# Side-chain preferences at an antibody interface with a SpoVG family protein

## The starting complex

The starting design was an antibody Fv modelled against a bacterial SpoVG family protein.

Target sequence: MDWKVEIKKFYPFMLKMKNAILLGYADVVIDNLIEVRGIKLLKKDNGGVFILPPSVQTKEGTFSEVVKFVNLKLREKVRKTLSEYYKENYGNL

Starting design: VH: QVQLVQSGAEVKKPGSSVKVSCKASGYTFSTYAISWVRQAPGQGLEWIGGIVLLLNKLNYNAKFQGRVTITVDKSTTTAYMELSSLRSEDTAVYFCARSLAKISPHLLDVWGQGTTVTVSS VL: DIQMTQSPSSLSASVGDRVTITCKASQSVYGFLAWYQQKPGKAPKFLIYAASYLYSGVPDRFSGSGSGTDFTLTISSLQPEDFATYFCQQFLSTTVTFGQGTKLEIK

Folding the sequences together gives this model.
């Protein structure tokens, strides 16, 4: 099955964090069925691009994911969609 | 070391314009965004607009759209904000600030000293 | 636009007290919230970004927490230099908005 991943909104930053660059956040709609809001798009210092799902801060100060992409092909589709969107709109800055 | 130095205080008549300068030093000017924020006497902070230099993209608060112009001169590492059709309620301290995020004008980590603009008849 | 509402508007406290200030957004800003400190006649000073990250040089008695719409700034043991006005600010949308401020005064 080939999912349709649509970017509803993208929030660009290019903000250096401790071990990565936060490129931005995204809200996506998958197959017109579910909206996942607040997916992080990051770049490792070594150049790899990855996503983190939305999370909330616990009482202890740690972060707990509220969405998990259990299907790895779907996770890769989301990552690739966001990575390509970023390159197309903001380039290799 | 990173520093933003603004032009001096201004006294203006209603209907005129003011142009405030913001000279940056101690960092690579062209790679950071700049915002302008004002504060009326006894009031909170109000974002006017900003420029993302890496994208050459301007964003204005809709409240000021049509009256404000933000420009930069990369050769002098100076940003400018011009506000036209001044009214008494535009009396405020005007700040420039640099954004820590390079393609967003939002995270204002270094601020200028402020420029007092007084609009009176 | 996303409205930011702080509470309380002002409070009085003594040196050594634990102080909390809250900030509520009119819609989710996820974790895109910053805190600033401002003393009279001075420019704001950047304290915290992304809800809980301390900016360089900020004392660790300052902490931030929260996500979504509800955020808290905490000063664990108040020092004389901490009497100021504190502003929250969302940095999610293209239009930057600040809370109205919380004035922290000496008791």
């Amino acid at each position: 099955m080939d999912w349709k991943v649509e970017i509803k909104k993208f929030y660009p930053f290019m903000l250096k964090m401790k071990n990565a660059i936060l490129l931005g956040y995204a809200d996506v709609v998958i197959d017109n069925l579910i909206e996942v809001r607040g997916i992080k798009l990051l770049k490792k210092d070594n150049g790899g691009v990855f996503i983190l799902p939305p999370s909330v801060q616990t009482k202890e100060g740690t972060f707990s994911e509220v969405v998990k992409f259990v299907n790895l092909k779907l996770r890769e589709k989301v990552r690739k969609t966001l990575s390509e969107y970023y390159k197309e709109n903001y380039g290799n800055l | 070391q990173v520093q933003l130095v603004q032009s001096g205080a201004e006294v203006k008549k209603p209907g005129s314009s003011v142009k405030v300068s913001c000279k940056a030093s101690g960092y690579t000017f062209s790679t950071y965004a700049i915002s302008w924020v004002r504060q009326a006497p006894g009031q909170g902070l109000e974002w006017i607009g900003g420029i993302v230099l890496l994208l050459n993209k301007l964003n204005y608060n809709a409240k000021f759209q049509g009256r404000v112009t933000i420009t930069v001169d990369k050769s002098t590492t100076t940003a400018y904000m011009e506000l036209s059709s001044l009214r008494s309620e535009d009396t405020a301290v005007y700040f420039c600030a640099r954004s820590l995020a390079k393609i967003s004008p939002h995270l204002l980590d270094v601020w200028g000293q402020g420029t007092t603009v007084t609009v009176s008849s | 636009d996303i409205q930011m509402t702080q509470s309380p508007s002002s409070l009085s406290a003594s040196v050594g007290d634990r102080v909390t200030i809250t900030c509520k957004a009119s819609q989710s800003v996820y974790g895109f919230l910053a805190w600033y400190q401002q003393k009279p006649g001075k420019a704001p000073k950047f304290l915290i970004y992304a809800a809980s990250y301390l900016y360089s040089g900020v004392p660790d008695r300052f902490s931030g927490s929260g996500s979504g719409t509800d955020f808290t700034l905490t000063i664990s043991s108040l020092q004389p230099e901490d009497f100021a006005t504190y502003f929250c600010q969302q940095f999610l949308s293209t239009t930057v908005t600040f809370g109205q401020g919380t004035k922290l005064e000496i008791k």

Antibody residues are marked HC (heavy chain) or LC (light chain), and unmarked residues belong to the target. Numbering is sequential along each chain. All structures and all shifts in binding were computed, and none was checked by experiment.

CDR-H3 lay along the target from P12 to L15, with HC K102 and HC I103 forming backbone-to-backbone hydrogen bonds. HC I103 also reached the helical residues Y86 and Y90. Side chains from both antibody chains gathered around F13, while CDR-L1 rested on strand residues and CDR-L2 met M17. Each variant was compared with the baseline, the best design up to that point.

## CDR-L1 beside D27

The change LC Y30F removed the hydroxyl from a tyrosine that hydrogen-bonded to D27 and lay against R37 and G38. The variant was predicted to bind about as well as the baseline and was not kept. The hydrogen bond vanished while the ring retained its packing, suggesting that this bond contributed little overall.

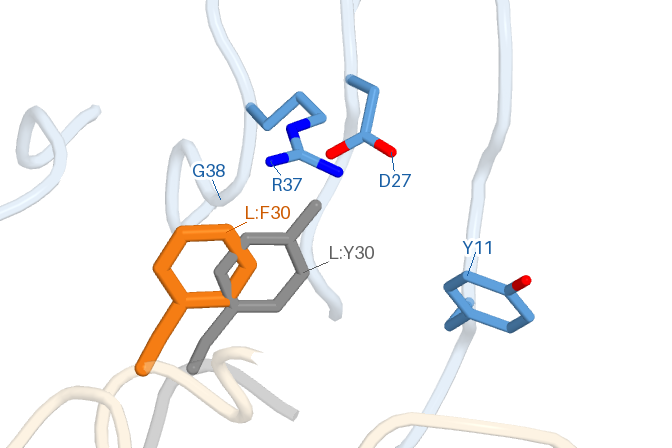
LC Y30F near Y11, D27, R37 and G38, with the old side chain in gray, the new one in orange and target residues in blue. Here and below, any dashes link polar atoms that lie close in one sampled model; the text counts only contacts that most of the models share.

## CDR-H3 along P12 to L15

HC A101M lengthened a small side chain that touched F13 and L15. Predicted binding was worse, so alanine stayed. Methionine contacted only F13, and the backbone hydrogen bonds from HC K102 and HC I103 were lost. The extra bulk probably pushed the loop out of its pairing with the target.

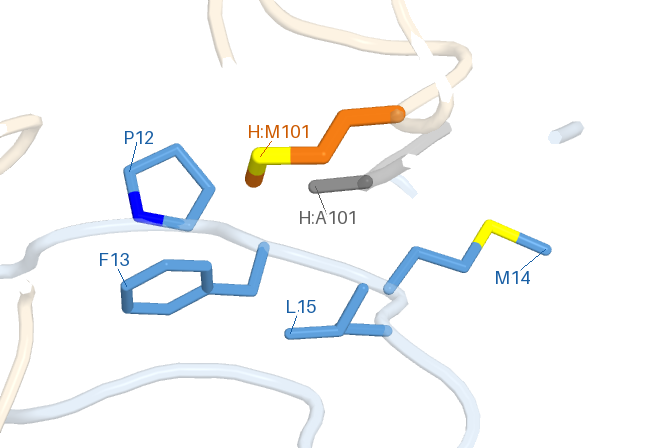
HC A101M beside P12, F13, M14 and L15.

HC K102M replaced a lysine that rested on M14 and bonded through its backbone to F13 and M14. This variant was predicted to bind worse and was set aside. The M14 contacts survived, but the bond to F13 disappeared and HC A101 left L15, which may reflect a shift of the loop.

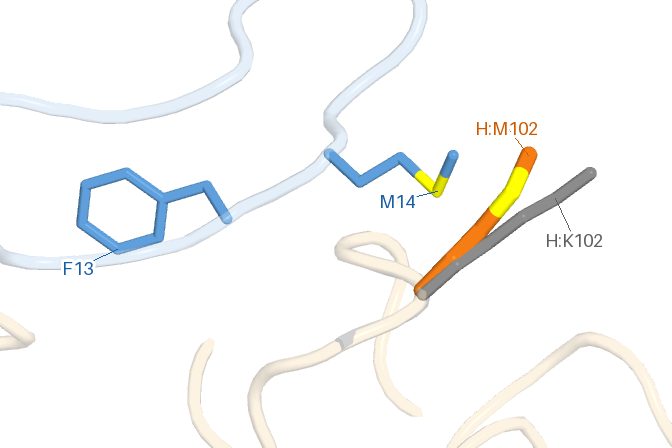
HC K102M beside F13 and M14.

HC K102Y put an aromatic ring in place of the same lysine next to M14. The prediction was for worse binding, and lysine was retained. Tyrosine preserved both backbone bonds and the packing, and HC L55 gained L93, so the contacts did not explain the loss. Both replacements removed a positive charge, a possible common cause.

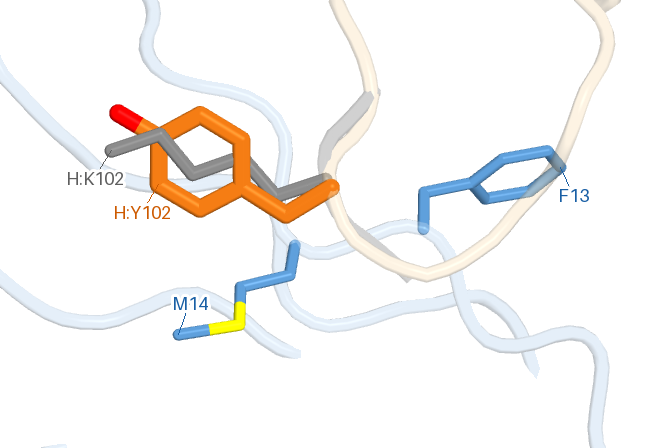
HC K102Y beside F13 and M14.

HC I103L moved the branch point of a side chain nestled among P12, F13, M14, Y86 and Y90. The variant was predicted to bind far better and became the baseline. Leucine kept those neighbours and the backbone bond to F13, and both it and HC L54 now reached L93. In this background, its shape may have allowed the hydrophobic pocket to close more fully.

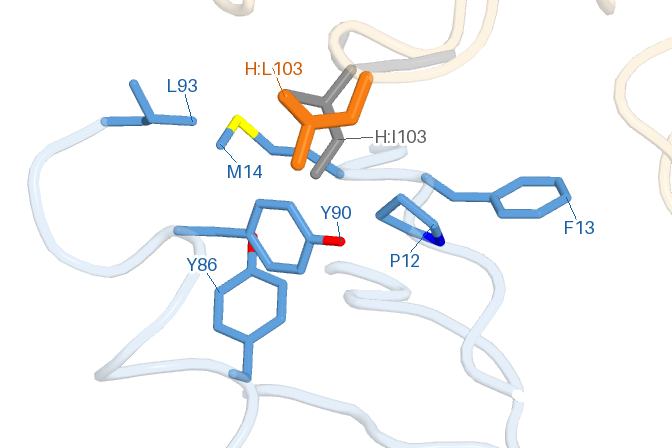
HC I103L among P12, F13, M14, Y86, Y90 and L93.

## CDR-L3 beside F13

LC F91A and LC V96G were made together, trimming a phenylalanine that lay against F13 and a valine with no consistent target contact. The pair was predicted to bind better, and both changes were carried forward. Alanine only grazed F13 and glycine made no steady contact, while LC Y30 gained Y11. Less bulk may have let the light-chain loops settle differently, although neither change could be credited alone.

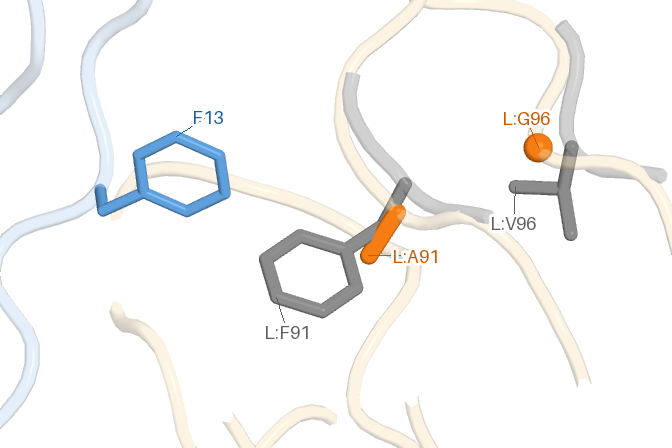
LC F91A and LC V96G shown with F13.

## The pocket between P12 and Y90

HC L103Y introduced a phenolic ring where leucine touched P12, F13, M14, Y86, Y90 and L93. Binding was predicted to be far worse, and leucine remained. Tyrosine formed a hydrogen bond to the backbone of Y90 but lost Y86 and L93. The long, rigid side chain apparently fitted too poorly for a new polar bond to compensate.

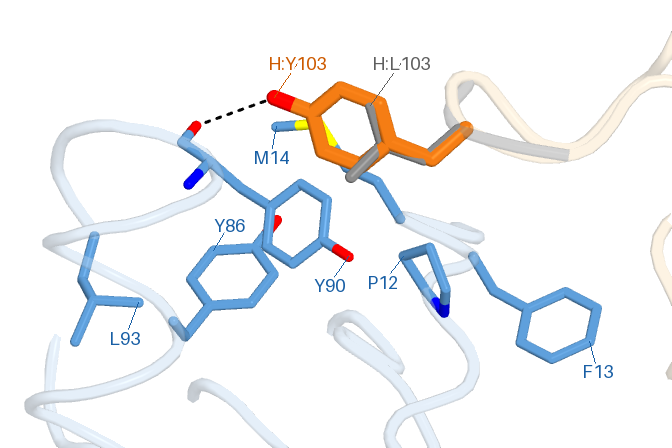
HC L103Y among P12, F13, M14, Y86, Y90 and L93.

The next variant combined HC L103K, at the same pocket leucine, with HC L55Y, at a CDR-H2 leucine resting on Y90. It was predicted to bind far worse and was discarded. Lysine hydrogen-bonded to Y86 and the Y90 backbone but packed only against F13 and M14, while the new tyrosine merely brushed P12 and Y90. Placing a charge in hydrophobic surroundings was a plausible cost, though the two effects were not separated.

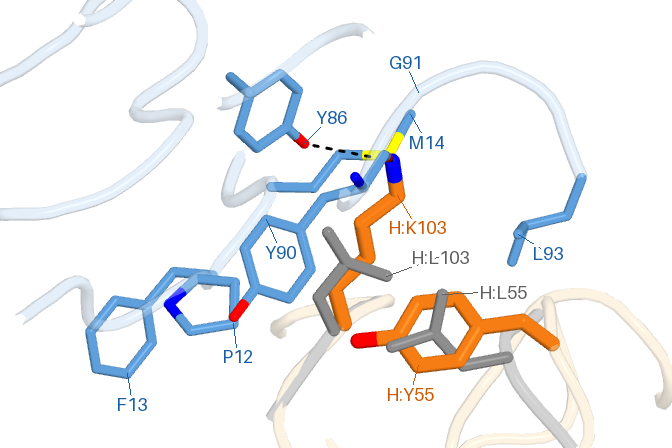
HC L103K and HC L55Y with P12, F13, M14, Y86, Y90 and L93.

HC L103V shortened the pocket leucine, and the accompanying LC F32I replaced a ring touching F13, L22 and Y25. Predicted binding was essentially unchanged, and the baseline stood. Valine no longer reached Y86, Y90 or L93, isoleucine lost L22, and HC L55 picked up L93. Either the lost contacts were dispensable here or the two changes offset each other.

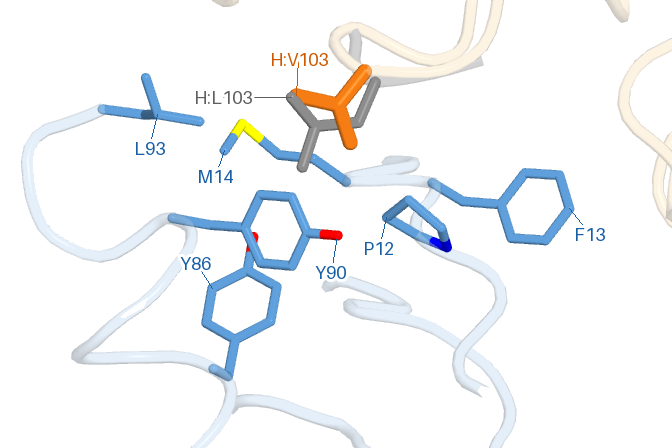
HC L103V among P12, F13, M14, Y86, Y90 and L93.

## M17 and the strands around Y25

In CDR-L2, LC Y53Q exchanged a tyrosine lying against M17 for glutamine. The variant was predicted to bind much like the baseline and was not adopted. Glutamine still met M17, so this contact did not appear to require a ring.

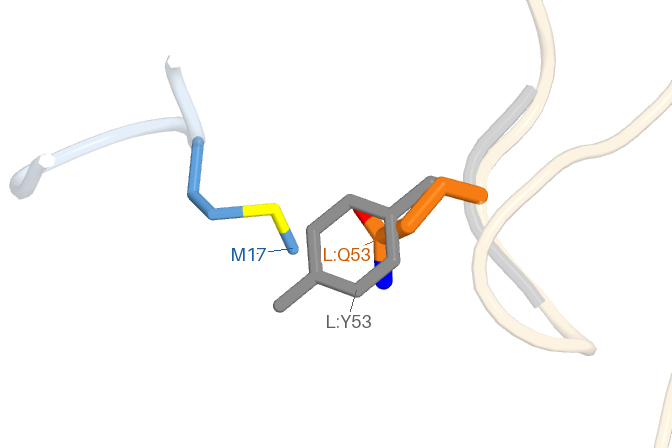
LC Y53Q beside M17.

HC S104M enlarged a serine touching F13, while LC Y30V shortened the tyrosine that by then contacted Y11, Y25, R37 and G38 and bonded to D27. Together they were predicted to bind worse, and neither was kept. Methionine still touched F13, but valine retained only Y25. Reduced coverage of the strands was a likely cause, although crowding by methionine could not be excluded.

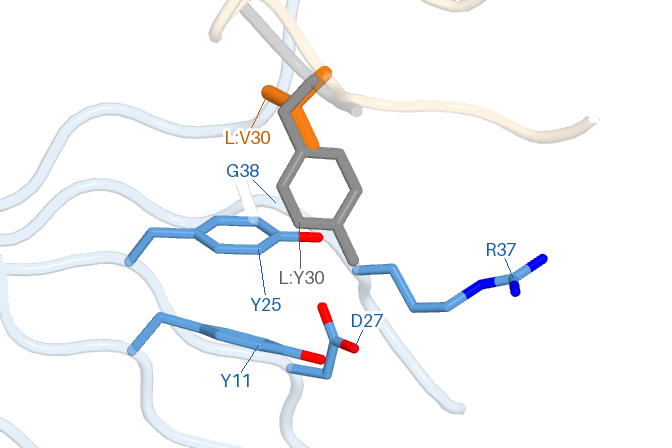
LC Y30V with Y11, Y25, D27, R37 and G38.

LC F32M substituted a flexible chain for the ring that met F13, L22 and Y25. Better binding was predicted, and this variant became the baseline. Methionine held F13 and Y25 but gave up L22, so added contacts did not account for the gain. It may have fitted between the two target rings with less strain than phenylalanine.

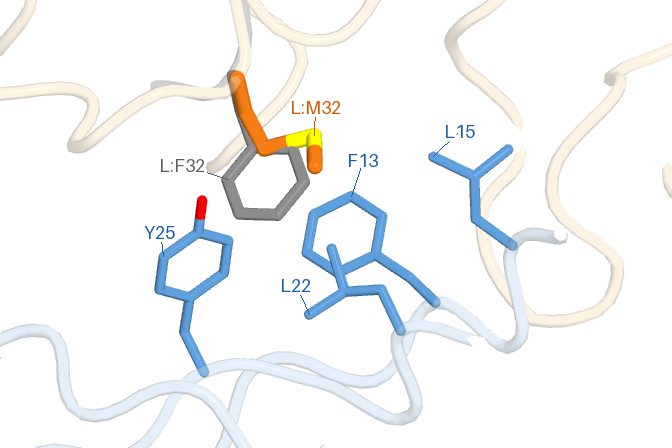
LC F32M with F13, L15, L22 and Y25.

LC Y30K placed a positive charge where tyrosine bonded to D27 and touched Y11, Y25, R37 and G38. The variant was predicted to bind neither better nor worse, so tyrosine stayed. Lysine formed a salt bridge with D27 and kept all the packing except that with R37. Its long chain and charged tip seemed to stand in for the ring and hydroxyl.

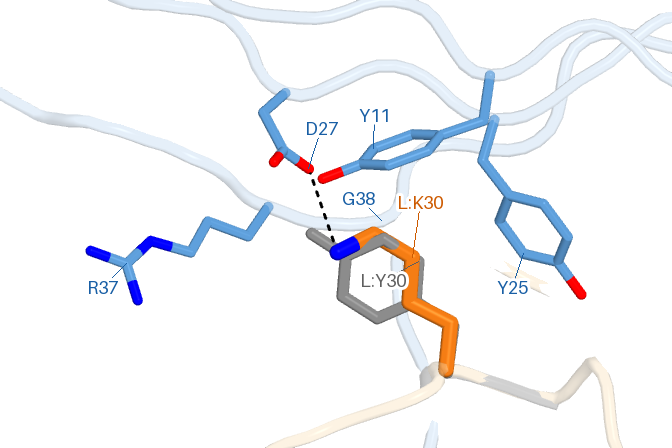
LC Y30K with Y11, Y25, D27, R37 and G38.

## CDR-H3 and CDR-L3 around F13

HC L103I restored the starting residue at the site where leucine spanned P12, F13, M14, Y86, Y90 and L93. Predicted binding stayed about level, and leucine was retained. Isoleucine lost L93, and HC L54 lost M14. The contacts did not explain why this exchange had mattered so much in the other direction; the intervening light-chain changes may have made the choice less important.

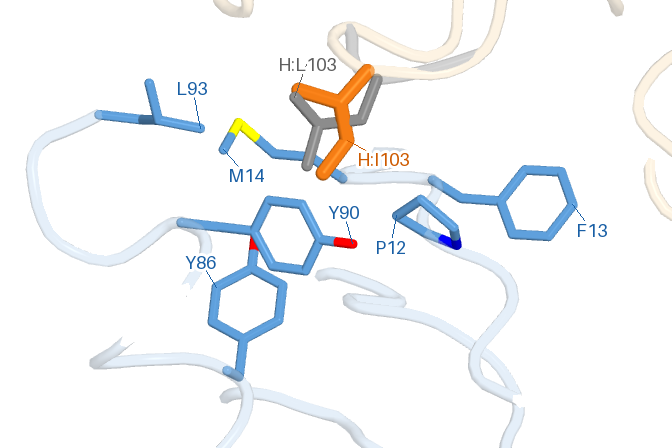
HC L103I among P12, F13, M14, Y86, Y90 and L93.

HC A101G removed the methyl group that touched F13 and L15. This made no clear difference to predicted binding and was not carried forward. Glycine only skimmed F13, M14 and L15, while HC L107 gained F13. Taken with the methionine variant, this suggested that smallness mattered more here than the methyl's own contacts.

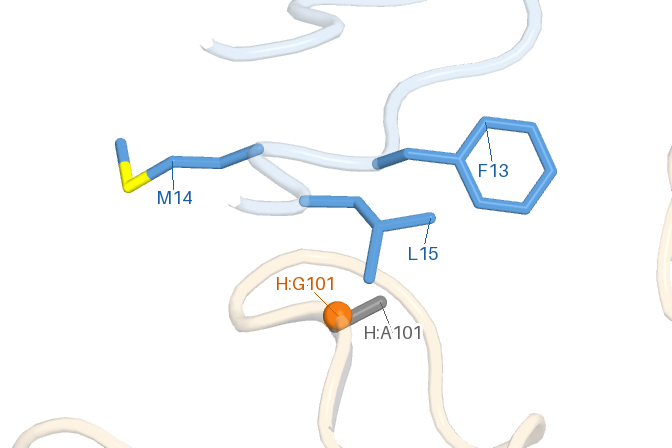
HC A101G beside F13, M14 and L15.

HC L103F and LC A91Y added rings in place of the leucine filling the pocket and the alanine grazing F13. The variant was predicted to bind far worse and was rejected. Phenylalanine kept all of leucine's partners and tyrosine lay against F13, but HC L54 lost M14 and L93, and several light-chain contacts rearranged. Crowding was a reasonable inference, though it could not be assigned to either ring alone.

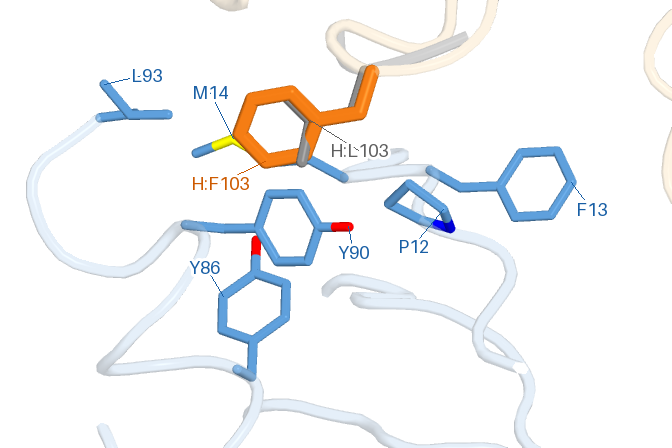
HC L103F among P12, F13, M14, Y86, Y90 and L93.

## The interface as a whole

The best design carried HC I103L together with LC F32M, LC F91A and LC V96G, and was predicted to bind far better than the starting design.

Final design: VH: QVQLVQSGAEVKKPGSSVKVSCKASGYTFSTYAISWVRQAPGQGLEWIGGIVLLLNKLNYNAKFQGRVTITVDKSTTTAYMELSSLRSEDTAVYFCARSLAKLSPHLLDVWGQGTTVTVSS VL: DIQMTQSPSSLSASVGDRVTITCKASQSVYGMLAWYQQKPGKAPKFLIYAASYLYSGVPDRFSGSGSGTDFTLTISSLQPEDFATYFCQQALSTTGTFGQGTKLEIK

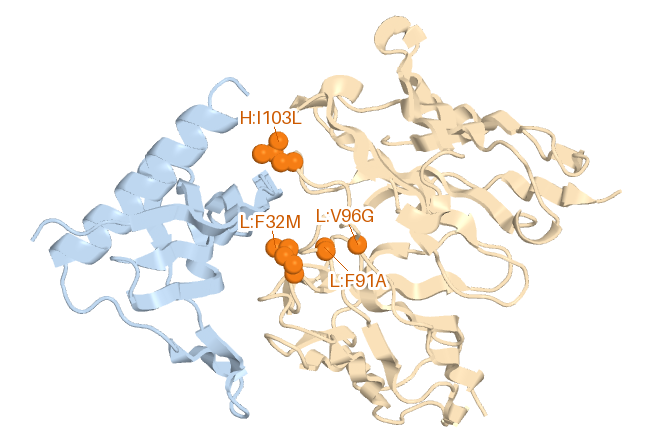
The whole final complex, with the target in pale blue, the binder in pale orange and side chains that differ from the start as orange spheres.

The predictions favored a binder that paired its CDR-H3 backbone with F13 and M14, using a small residue at HC 101 and lysine at HC 102. The pocket bounded by P12, M14, Y86 and Y90 suited a medium-sized aliphatic residue at HC 103. Leucine was the most dependable choice, although isoleucine matched it alongside the final light chain.

On the light chain, they favored methionine at LC 32 and small residues at LC 91 and LC 96, assessed as a pair. LC 30 accepted tyrosine, phenylalanine or lysine, all long enough to lie across the strands, and LC 53 tolerated glutamine.

The predictions argued against bulk at HC 101 and against methionine or tyrosine at HC 102, as well as a short LC 30 combined with a larger HC 104. Every variant with a ring or a charge at HC 103, alone or with a second change, was predicted to bind far worse, even when it added hydrogen bonds.